Designing an antibody Fv against a bacterial peptidase M15A domain

A glycine just past the end of a helix is the most distinctive residue of this site: with no side chain, it leaves the backbone open to an approaching antibody loop. Acidic residues lie nearby, and a second helix presents arginine and histidines. The target is a bacterial Peptidase M15A C-terminal domain-containing protein, possibly just one domain of it. All structures and binding outcomes here come from computation, and none has been measured.

Target sequence: MTGATANLSPALMAVLTELEQRMGFELRIDSGYRDPTHNEDVGGVEGSEHTHDPADAADVFCQRSITRFRMLHHLLAMGVRRIGIGKTFVHVGVSTSHPQDVCWTYDKGK

Starting Fv: VH: EVQLVESGGGLVQPGGSLRLSCAASGFDFTVYFLHWVRQAPGKGLEWVGLIRPSTGSTIYDPKFQDRATISADNSKNTAYLQMNSLRAEDTAVYYCARNEDGYLAYWGQGTLVTVSS VL: DIQMTQSPSSLSASVGDRVTITCRASRDISIELNWYQQKPGKAPKVLIYYASTLAEGVPSRFSGSGSGTDYTLTISSLQPEDFATYYCLQTYENPYTFGQGTKVEIK

Co-folded model of the target and the binder:
């Protein structure tokens, strides 16, 4: 596991570690913990799972359509209830204080 | 191009030990998990275990766990399978394979280990 | 461990025949079932991964289907180069386990 791995919650780390095992390769974390200023600078919403301390979300690099499908398959099988789909990443969320059983996409050009 | 090349097979006596090598090229060695699979002559495929080169972490099929050691040398892009206390039933072609997206996508040509007195 | 039962263990077929091979898992493997082709003296080659996804460069006469515990590899019109041994592999949990193989022979 490489990239923005600092200050991730134990629950999130457990999910990412298991996902890594199921995918058979090292995950690249493009975004993890964001302080509120950083979160605002990258266009994150107020109260984002990324701003929890430790963070309850990670944006996992994912570019290939086939890899994205397998990543989603495993996340759902592991009981992850918050998933965001970006063009080059998958948001993995484990917050219990946000809406559950949701999968969303990100707006183009934002 | 992804390549995996096994070596180190040969004739060994029962009770002996052998270390097999899997030389990898064409990809970032520390990113992908590597697996060992064997096939006894005229028999099916059998999974031995895996290594995660970035951490050295390993998982084995329980039937090999007391006699097999998988390791990696990241400076040489090479994984190893050490087998100890060899028996006749360990006679097999040993393959290494690279995981991709949760399946074994790339395979080496294999190396033959023959255990006989 | 998950046991994989592959059938038949061998079959004889002619060029142009439709061939069907099955694998049954001892527990639900949630489409994490892969199919491999192996010719004598060669390493296995992936044909199908995740039950139904055709690997790159594999001819479209190969297809996979199934879910839960029951999975099928189909060759719609057998070609001379398809005479080989076929294996299923579950990758749902460690240890990975193979079916015992199906040898497809010329009639």
């Amino acid at each position: 596991m490489t990239g923005a791995t600092a200050n991730l919650s134990p629950a999130l780390m457990a999910v990412l570690t298991e996902l890594e095992q199921r995918m058979g390769f090292e995950l690249r974390i493009d975004s993890g913990y964001r302080d509120p200023t950083h979160n605002e600078d990258v266009g994150g919403v107020e109260g984002s799972e990324h701003t929890h301390d430790p963070a309850d979300a990670a944006d996992v690099f994912c570019q290939r359509s086939i890899t994205r499908f397998r990543m989603l398959h495993h996340l759902l099988a592991m009981g992850v209830r918050r998933i965001g789909i970006g063009k080059t990443f998958v948001h993995v969320g484990v917050s219990t204080s946000h809406p559950q059983d949701v999968c969303w996409t990100y707006d183009k050009g934002k | 191009e992804v390549q995996l090349v096994e070596s180190g097979g040969g004739l060994v006596q029962p009770g002996g030990s052998l270390r097999l090598s899997c030389a990898a090229s064409g990809f970032d060695f520390t990113v992908y998990f590597l697996h060992w699979v064997r096939q006894a002559p005229g028999k099916g495929l059998e999974w031995v275990g895996l290594i995660r080169p970035s951490t050295g972490s390993t998982i084995y099929d329980p039937k090999f766990q007391d006699r097999a050691t998988i390791s990696a040398d990241n400076s040489k892009n090479t994984a190893y399978l050490q087998m100890n206390s060899l028996r006749a039933e360990d006679t097999a072609v040993y393959y290494c394979a690279r995981n991709e997206d949760g399946y074994l996508a790339y395979w080496g040509q294999g190396t033959l280990v023959t255990v006989s007195s | 461990d998950i046991q994989m039962t592959q059938s038949p263990s061998s079959l004889s077929a002619s060029v142009g025949d439709r061939v069907t091979i099955t694998c049954r898992a001892s527990r639900d493997i949630s489409i994490e079932l892969n199919w491999y082709q192996q010719k004598p003296g060669k390493a296995p080659k992936v044909l199908i991964y995740y039950a139904s996804t055709l690997a790159e460069g594999v001819p479209s006469r190969f297809s996979g289907s199934g879910s839960g515990t029951d999975y099928t590899l189909t060759i719609s019109s057998l070609q001379p180069e398809d005479f080989a041994t076929y294996y299923c592999l579950q990758t749902y949990e460690n240890p990975y386990t193979f079916g015992q193989g199906t040898k497809v022979e010329i009639k």

Binder residues are marked HC (heavy chain) or LC (light chain) and numbered sequentially along each chain, not by an antibody convention. Unmarked residues belong to the target. The HC meets the stretch from E20 to E26, including the glycine G24, and reaches R64 and T67. The LC faces the helix carrying I66, R70, H73 and H74. Each design is compared with the template, the best design so far, which is initially the starting Fv.

The first design is LC E32->P, in CDR-L1, where the glutamate lies against H73 and hydrogen-bonds to it. The computed result is far weaker binding than the template. The model cannot place this variant reliably, so there are no new contacts to read. Proline removes a hydrogen-bonding side chain and restricts the backbone, and the starting interface may have nothing to make up for that.

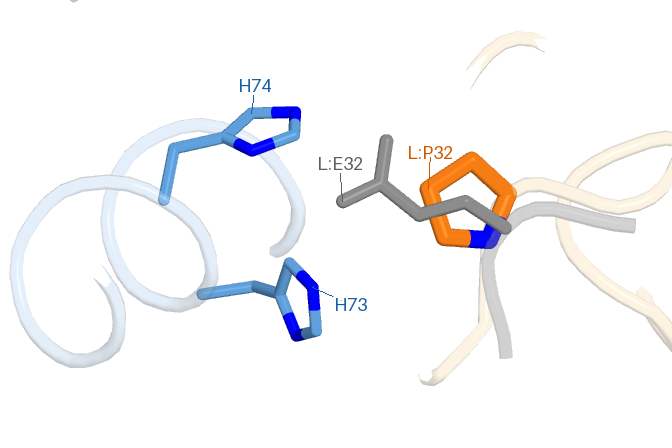
LC E32->P beside H73 and H74, with the old side chain in gray, the new one in orange and target residues in blue. Here and below, any dashes link polar atoms that lie close in one sampled model; only those that persist from model to model count as bonds in the text.

HC F33->Y alters a CDR-H1 phenylalanine that rests on E20, Q21, G24 and F25 and makes a backbone hydrogen bond with G24. This is likely a large setback, and no dependable binding geometry emerges. Tyrosine adds only a hydroxyl, which suggests a close fit with little room for a polar group at the ring's tip.

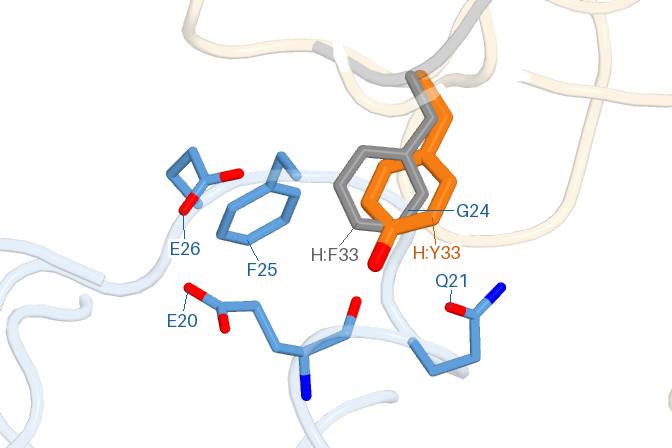
HC F33->Y laid onto the earlier design's pose, with E20, Q21, G24, F25 and E26.

LC Y49->K replaces a framework tyrosine that leans on I66. The resulting Fv is predicted to be a much looser binder than the template, and its position on the target is uncertain. Lysine is probably a poor stand-in for an aromatic ring beside isoleucine, and it brings positive charge toward R70.

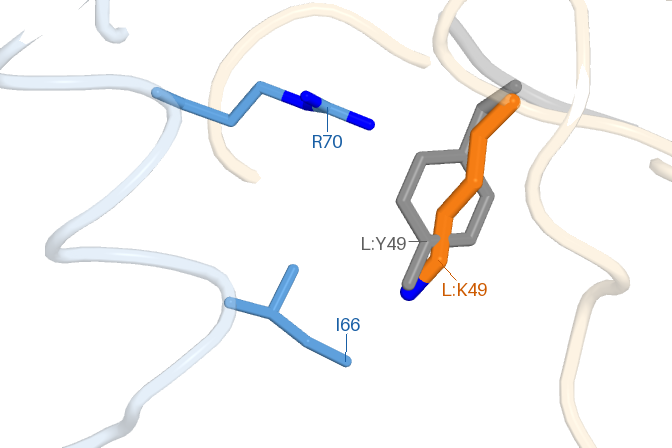
LC Y49->K laid onto the earlier design's pose, with I66 and R70.

HC F33->W changes the phenylalanine that covers E20, Q21, G24 and F25. Computed binding is far weaker, with no trustworthy pose. Tryptophan keeps the aromatic character but is larger, so shape seems to matter here as well as chemistry.

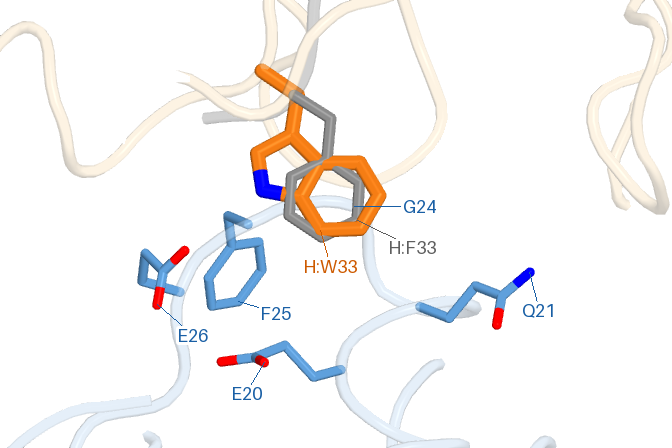
HC F33->W with E20, Q21, G24, F25 and E26.

LC Y50->E acts on CDR-L2, where the tyrosine lies along R70 and hydrogen-bonds to H74. It is likely a major step backward, and the model settles on no clear complex. An acid near arginine looks attractive, but glutamate presumably cannot supply both the ring's flat surface and its hydroxyl's reach.

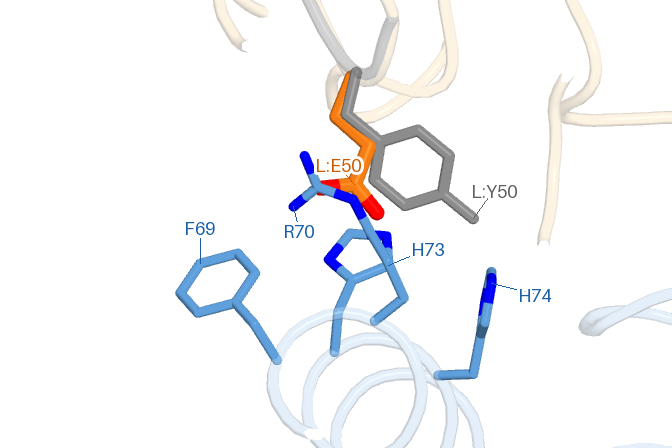
LC Y50->E laid onto the earlier design's pose, with F69, R70, H73 and H74.

In CDR-H2, HC S54->T replaces a serine that touches E26 and hydrogen-bonds to it. The model makes this a far looser binder than the template and cannot dock it convincingly. Threonine retains the hydroxyl, so the contacts offer no explanation. Its branching next to the backbone may disturb the loop.

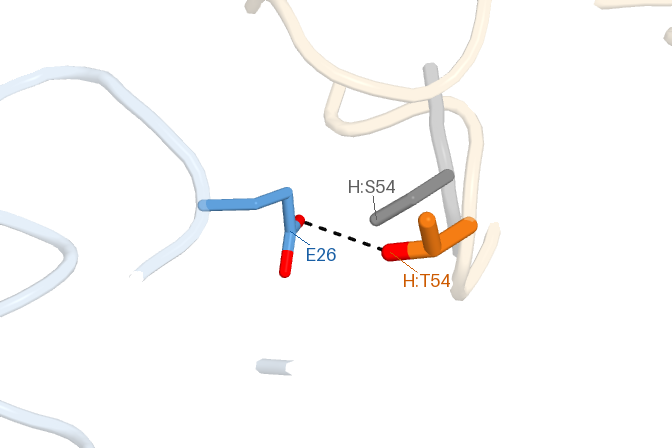
HC S54->T beside E26.

LC Y92->R changes a CDR-L3 tyrosine that has no consistent contact with the target. The calculation gives tighter binding, and this design becomes the template. The arginine sits near R22, a like charge, while LC Y50 gains packing against H74. Nearby like charges do not account for a gain, so any benefit may be indirect, through a small shift in how the LC sits.

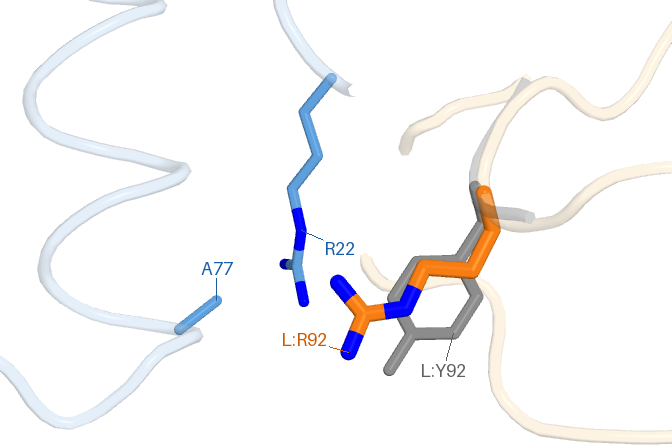
LC Y92->R with R22 and A77.

HC R52->Y + LC Y50->I changes both chains. The CDR-H2 arginine forms salt bridges with E20 and E26, and the tyrosine rests on R70 and H74 and hydrogen-bonds to H74. The pair is likely a severe setback and yields no reliable pose. One substitution removes a charge between acids and the other removes a ring and its hydroxyl. Either could be responsible, and this design cannot separate them.

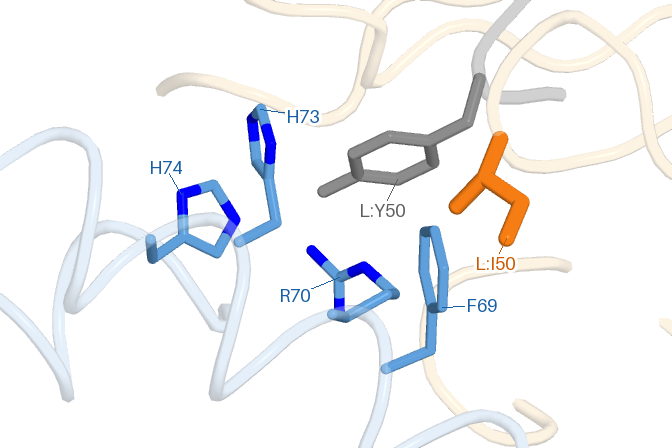
LC Y50->I, one of the paired substitutions, with F69, R70, H73 and H74.

HC S54->R replaces the serine that lies against E26 and hydrogen-bonds to it. This Fv is predicted to bind more tightly than the template and takes its place. The hydrogen bond goes, but the arginine lies across both E26 and T2, near the target's N-terminus. No salt bridge is seen, so the extra reach may matter more than the charge.

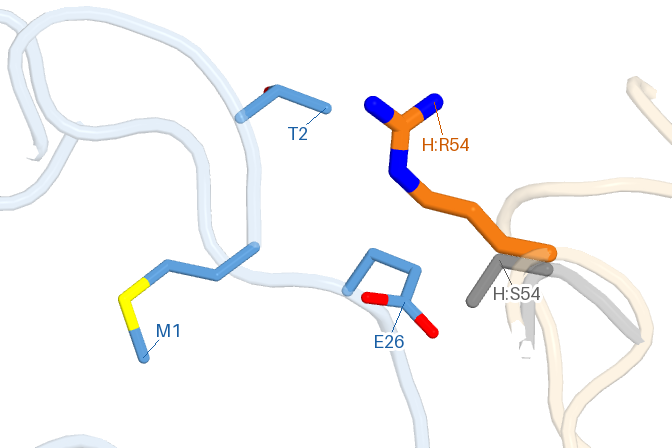
HC S54->R with M1, T2 and E26.

HC R54->Y exchanges that arginine, in contact with T2 and E26, for an aromatic residue. Computed binding is about the same, and the template keeps arginine. Tyrosine touches the same residues. Since a neutral ring does about as well, the position appears to reward a side chain long enough to cover T2, which serine and threonine are not.

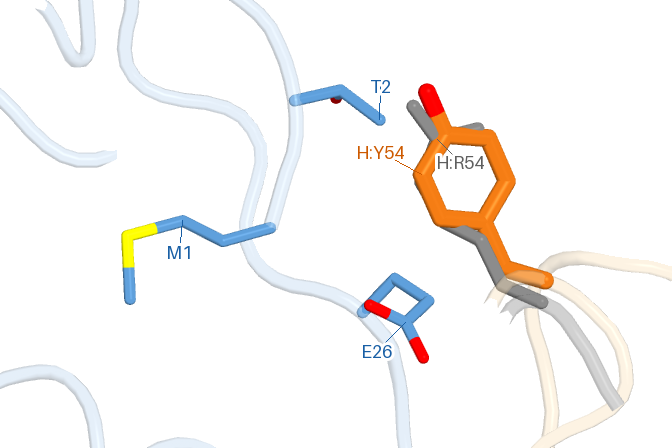
HC R54->Y with M1, T2 and E26.

LC S30->E + LC E93->S exchanges residue types between CDR-L1 and CDR-L3. The serine has a backbone hydrogen bond to H73, while the glutamate has no lasting target contact. The combination is likely an improvement, and both substitutions enter the template. LC E30 only grazes H73 and A77, and LC S93 stays clear of the target. These contacts do not explain the gain, and neither substitution can be credited alone.

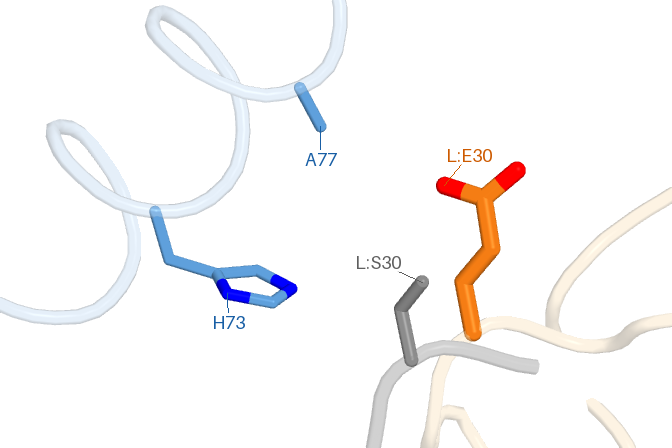
LC S30->E, one of the paired substitutions, with H73 and A77.

LC R92->W replaces the arginine that sits close to the like-charged R22. The result is predicted to be a far looser binder than the template. Tryptophan lies against H73, H74 and A77, and both HC D101 and LC E32 gain salt bridges to R70. However, HC Y32 leaves F25, HC F33 loses its backbone bond to G24, and HC E100 loses its salt bridge with R64. The bulky ring seems to draw the Fv toward the histidine-bearing helix at the expense of the HC's hold.

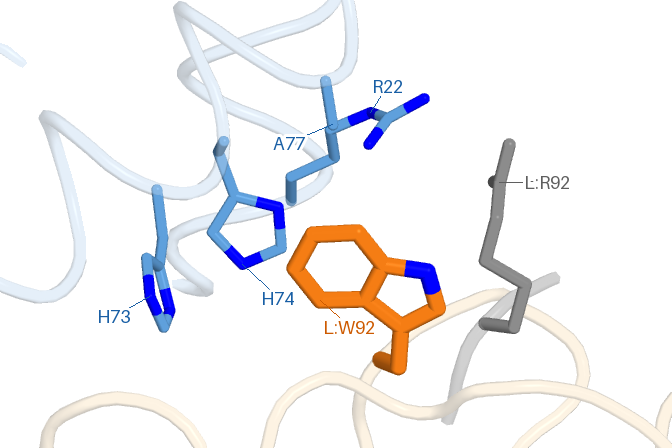
LC R92->W with R22, H73, H74 and A77.

LC Y49->K comes up again on the current template, where the tyrosine only brushes I66 and R70. The model computes weaker binding. This time it can place the Fv, and the lysine makes no persistent contact. The penalty is milder than before, perhaps because this template depends less on the tyrosine, but both backgrounds favor the ring.

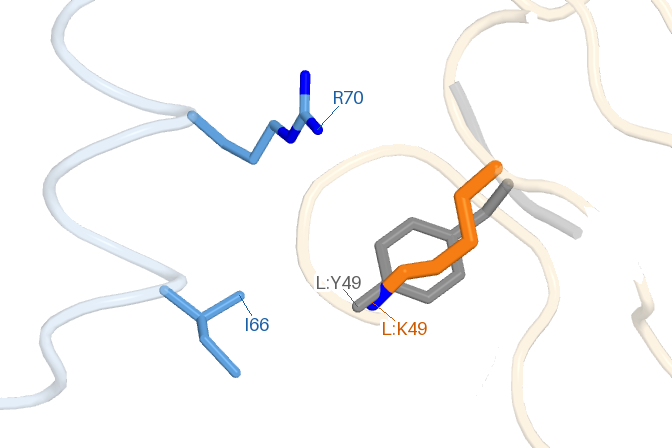
LC Y49->K with I66 and R70.

HC F33->L puts an aliphatic side chain in place of the ring over E20, Q21, G24 and F25. It is likely a large setback, with no credible pose. Leucine is hydrophobic but smaller and not flat. Together with the tyrosine and tryptophan results, this suggests that the surface around G24 closely matches phenylalanine.

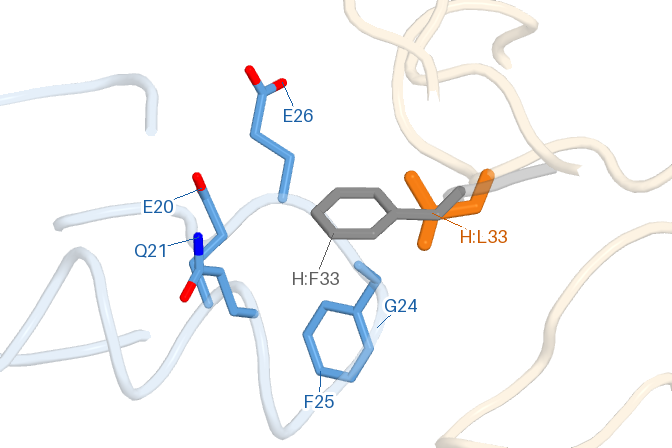
HC F33->L with E20, Q21, G24, F25 and E26.

LC I31->L swaps the CDR-L1 isoleucine resting on H73 for its isomer. The predicted binder is looser than the template. Leucine makes no stable contact, LC Y50 gives up H74 for a hydrogen bond to H73, and LC T53 loses its hydrogen bond to R70, although HC D101 gains a backbone bond to R70. Isoleucine's shape probably helps keep the neighboring CDR-L2 aligned with the helix.

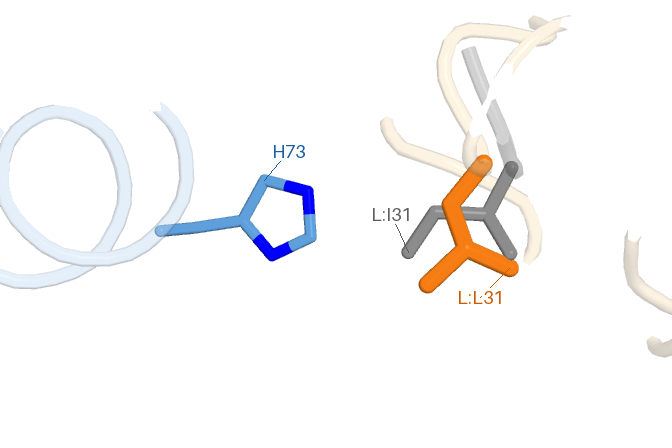
LC I31->L beside H73.

HC D101->W targets a well-connected CDR-H3 residue. The aspartate forms a salt bridge with R64, hydrogen-bonds to T67, touches M23 and T67, and bonds backbone to backbone with M23. Computed binding is far weaker. Tryptophan keeps the hydrogen bonds to M23 and T67 and lies against I66, T67 and R70, but the salt bridge is gone. Added surface apparently cannot replace a compact acid in this basic region.

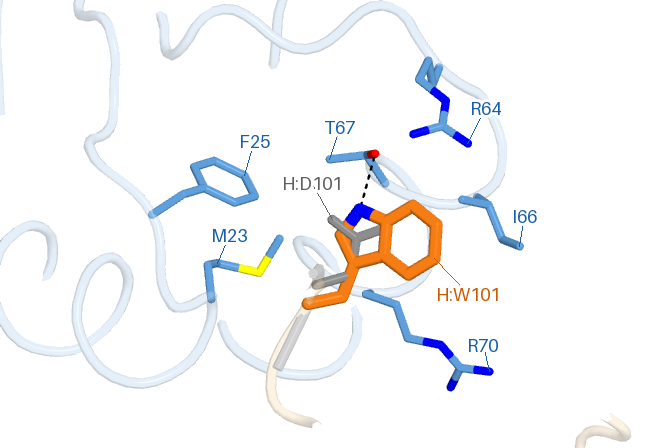
HC D101->W with M23, F25, R64, I66, T67 and R70.

HC G102->D adds a side chain to the adjacent glycine, whose backbone hydrogen-bonds to that of M23. This is likely a heavy loss, and the binding geometry is left unresolved. Although R22 and R70 are nearby, the close backbone approach may leave no space for aspartate, or may require a conformation that favors glycine.

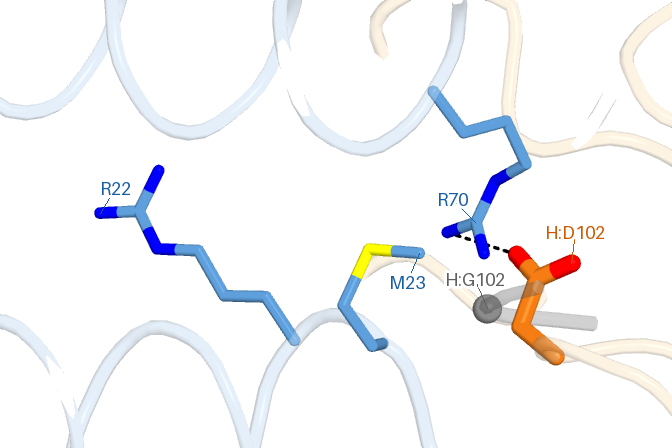
HC G102->D with R22, M23 and R70.

LC E32->P returns on the current template, where the glutamate lies against H74 and no longer hydrogen-bonds to H73. The Fv is predicted to be a tighter binder, and it becomes the template. Proline only skims H73 and H74, but LC E30 gains a salt bridge with R22 and a backbone hydrogen bond to H73, and LC R92 gains a salt bridge with E18. Proline may hold CDR-L1 in a shape that lets these charges pair. The starting Fv had neither charged residue and still used the glutamate's hydrogen bond, which could explain the opposite result there.

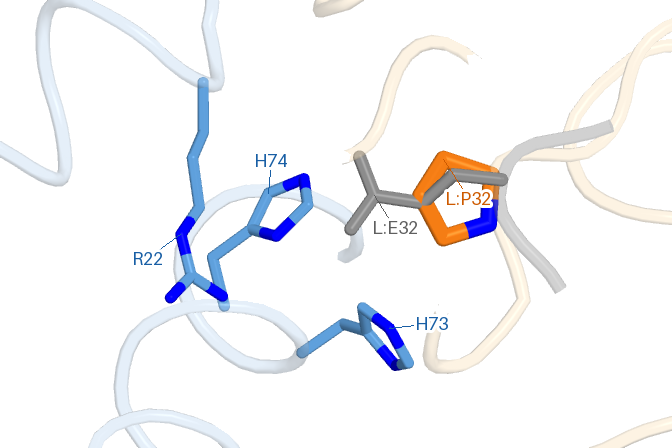
LC E32->P with R22, H73 and H74.

This last design is the best overall. It carries HC S54->R + LC S30->E + LC E32->P + LC Y92->R + LC E93->S. Its predicted binding is far better than that of the starting Fv, and the model is confident of its interface.

Final Fv: VH: EVQLVESGGGLVQPGGSLRLSCAASGFDFTVYFLHWVRQAPGKGLEWVGLIRPRTGSTIYDPKFQDRATISADNSKNTAYLQMNSLRAEDTAVYYCARNEDGYLAYWGQGTLVTVSS VL: DIQMTQSPSSLSASVGDRVTITCRASRDIEIPLNWYQQKPGKAPKVLIYYASTLAEGVPSRFSGSGSGTDYTLTISSLQPEDFATYYCLQTRSNPYTFGQGTKVEIK

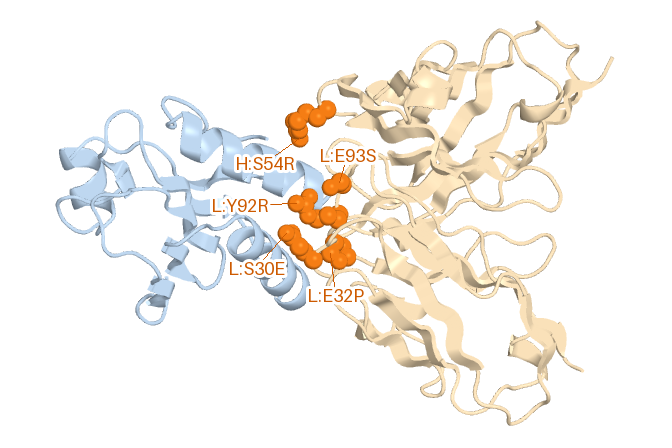
The whole final complex, with the target in pale blue, the binder in pale orange and side chains that differ from the start as orange spheres.

The predictions favor a binder that fits closely to the backbone from M23 to E26. That means phenylalanine at HC 33 over G24, glycine at HC 102 against M23, and a compact acid at HC 101 for R64 and T67. HC R52 pairs with E20 and E26 in the final model, though it is never changed alone. HC 54 does best with a long side chain, arginine or tyrosine, that reaches T2.

On the LC, the predictions favor tyrosine at 50 for R70 and H74, isoleucine at 31 for H73, and tyrosine over lysine at 49. Glutamate at 30 and arginine at 92 complement R22 and E18, with proline at 32 favored only in the later background that includes them. The modelled results argue against resizing HC F33, adding an acid at HC 102, branching at HC 54 with threonine, or placing tryptophan at HC 101 or LC 92, where new packing comes at the cost of the polar contacts that appear to anchor the heavy chain.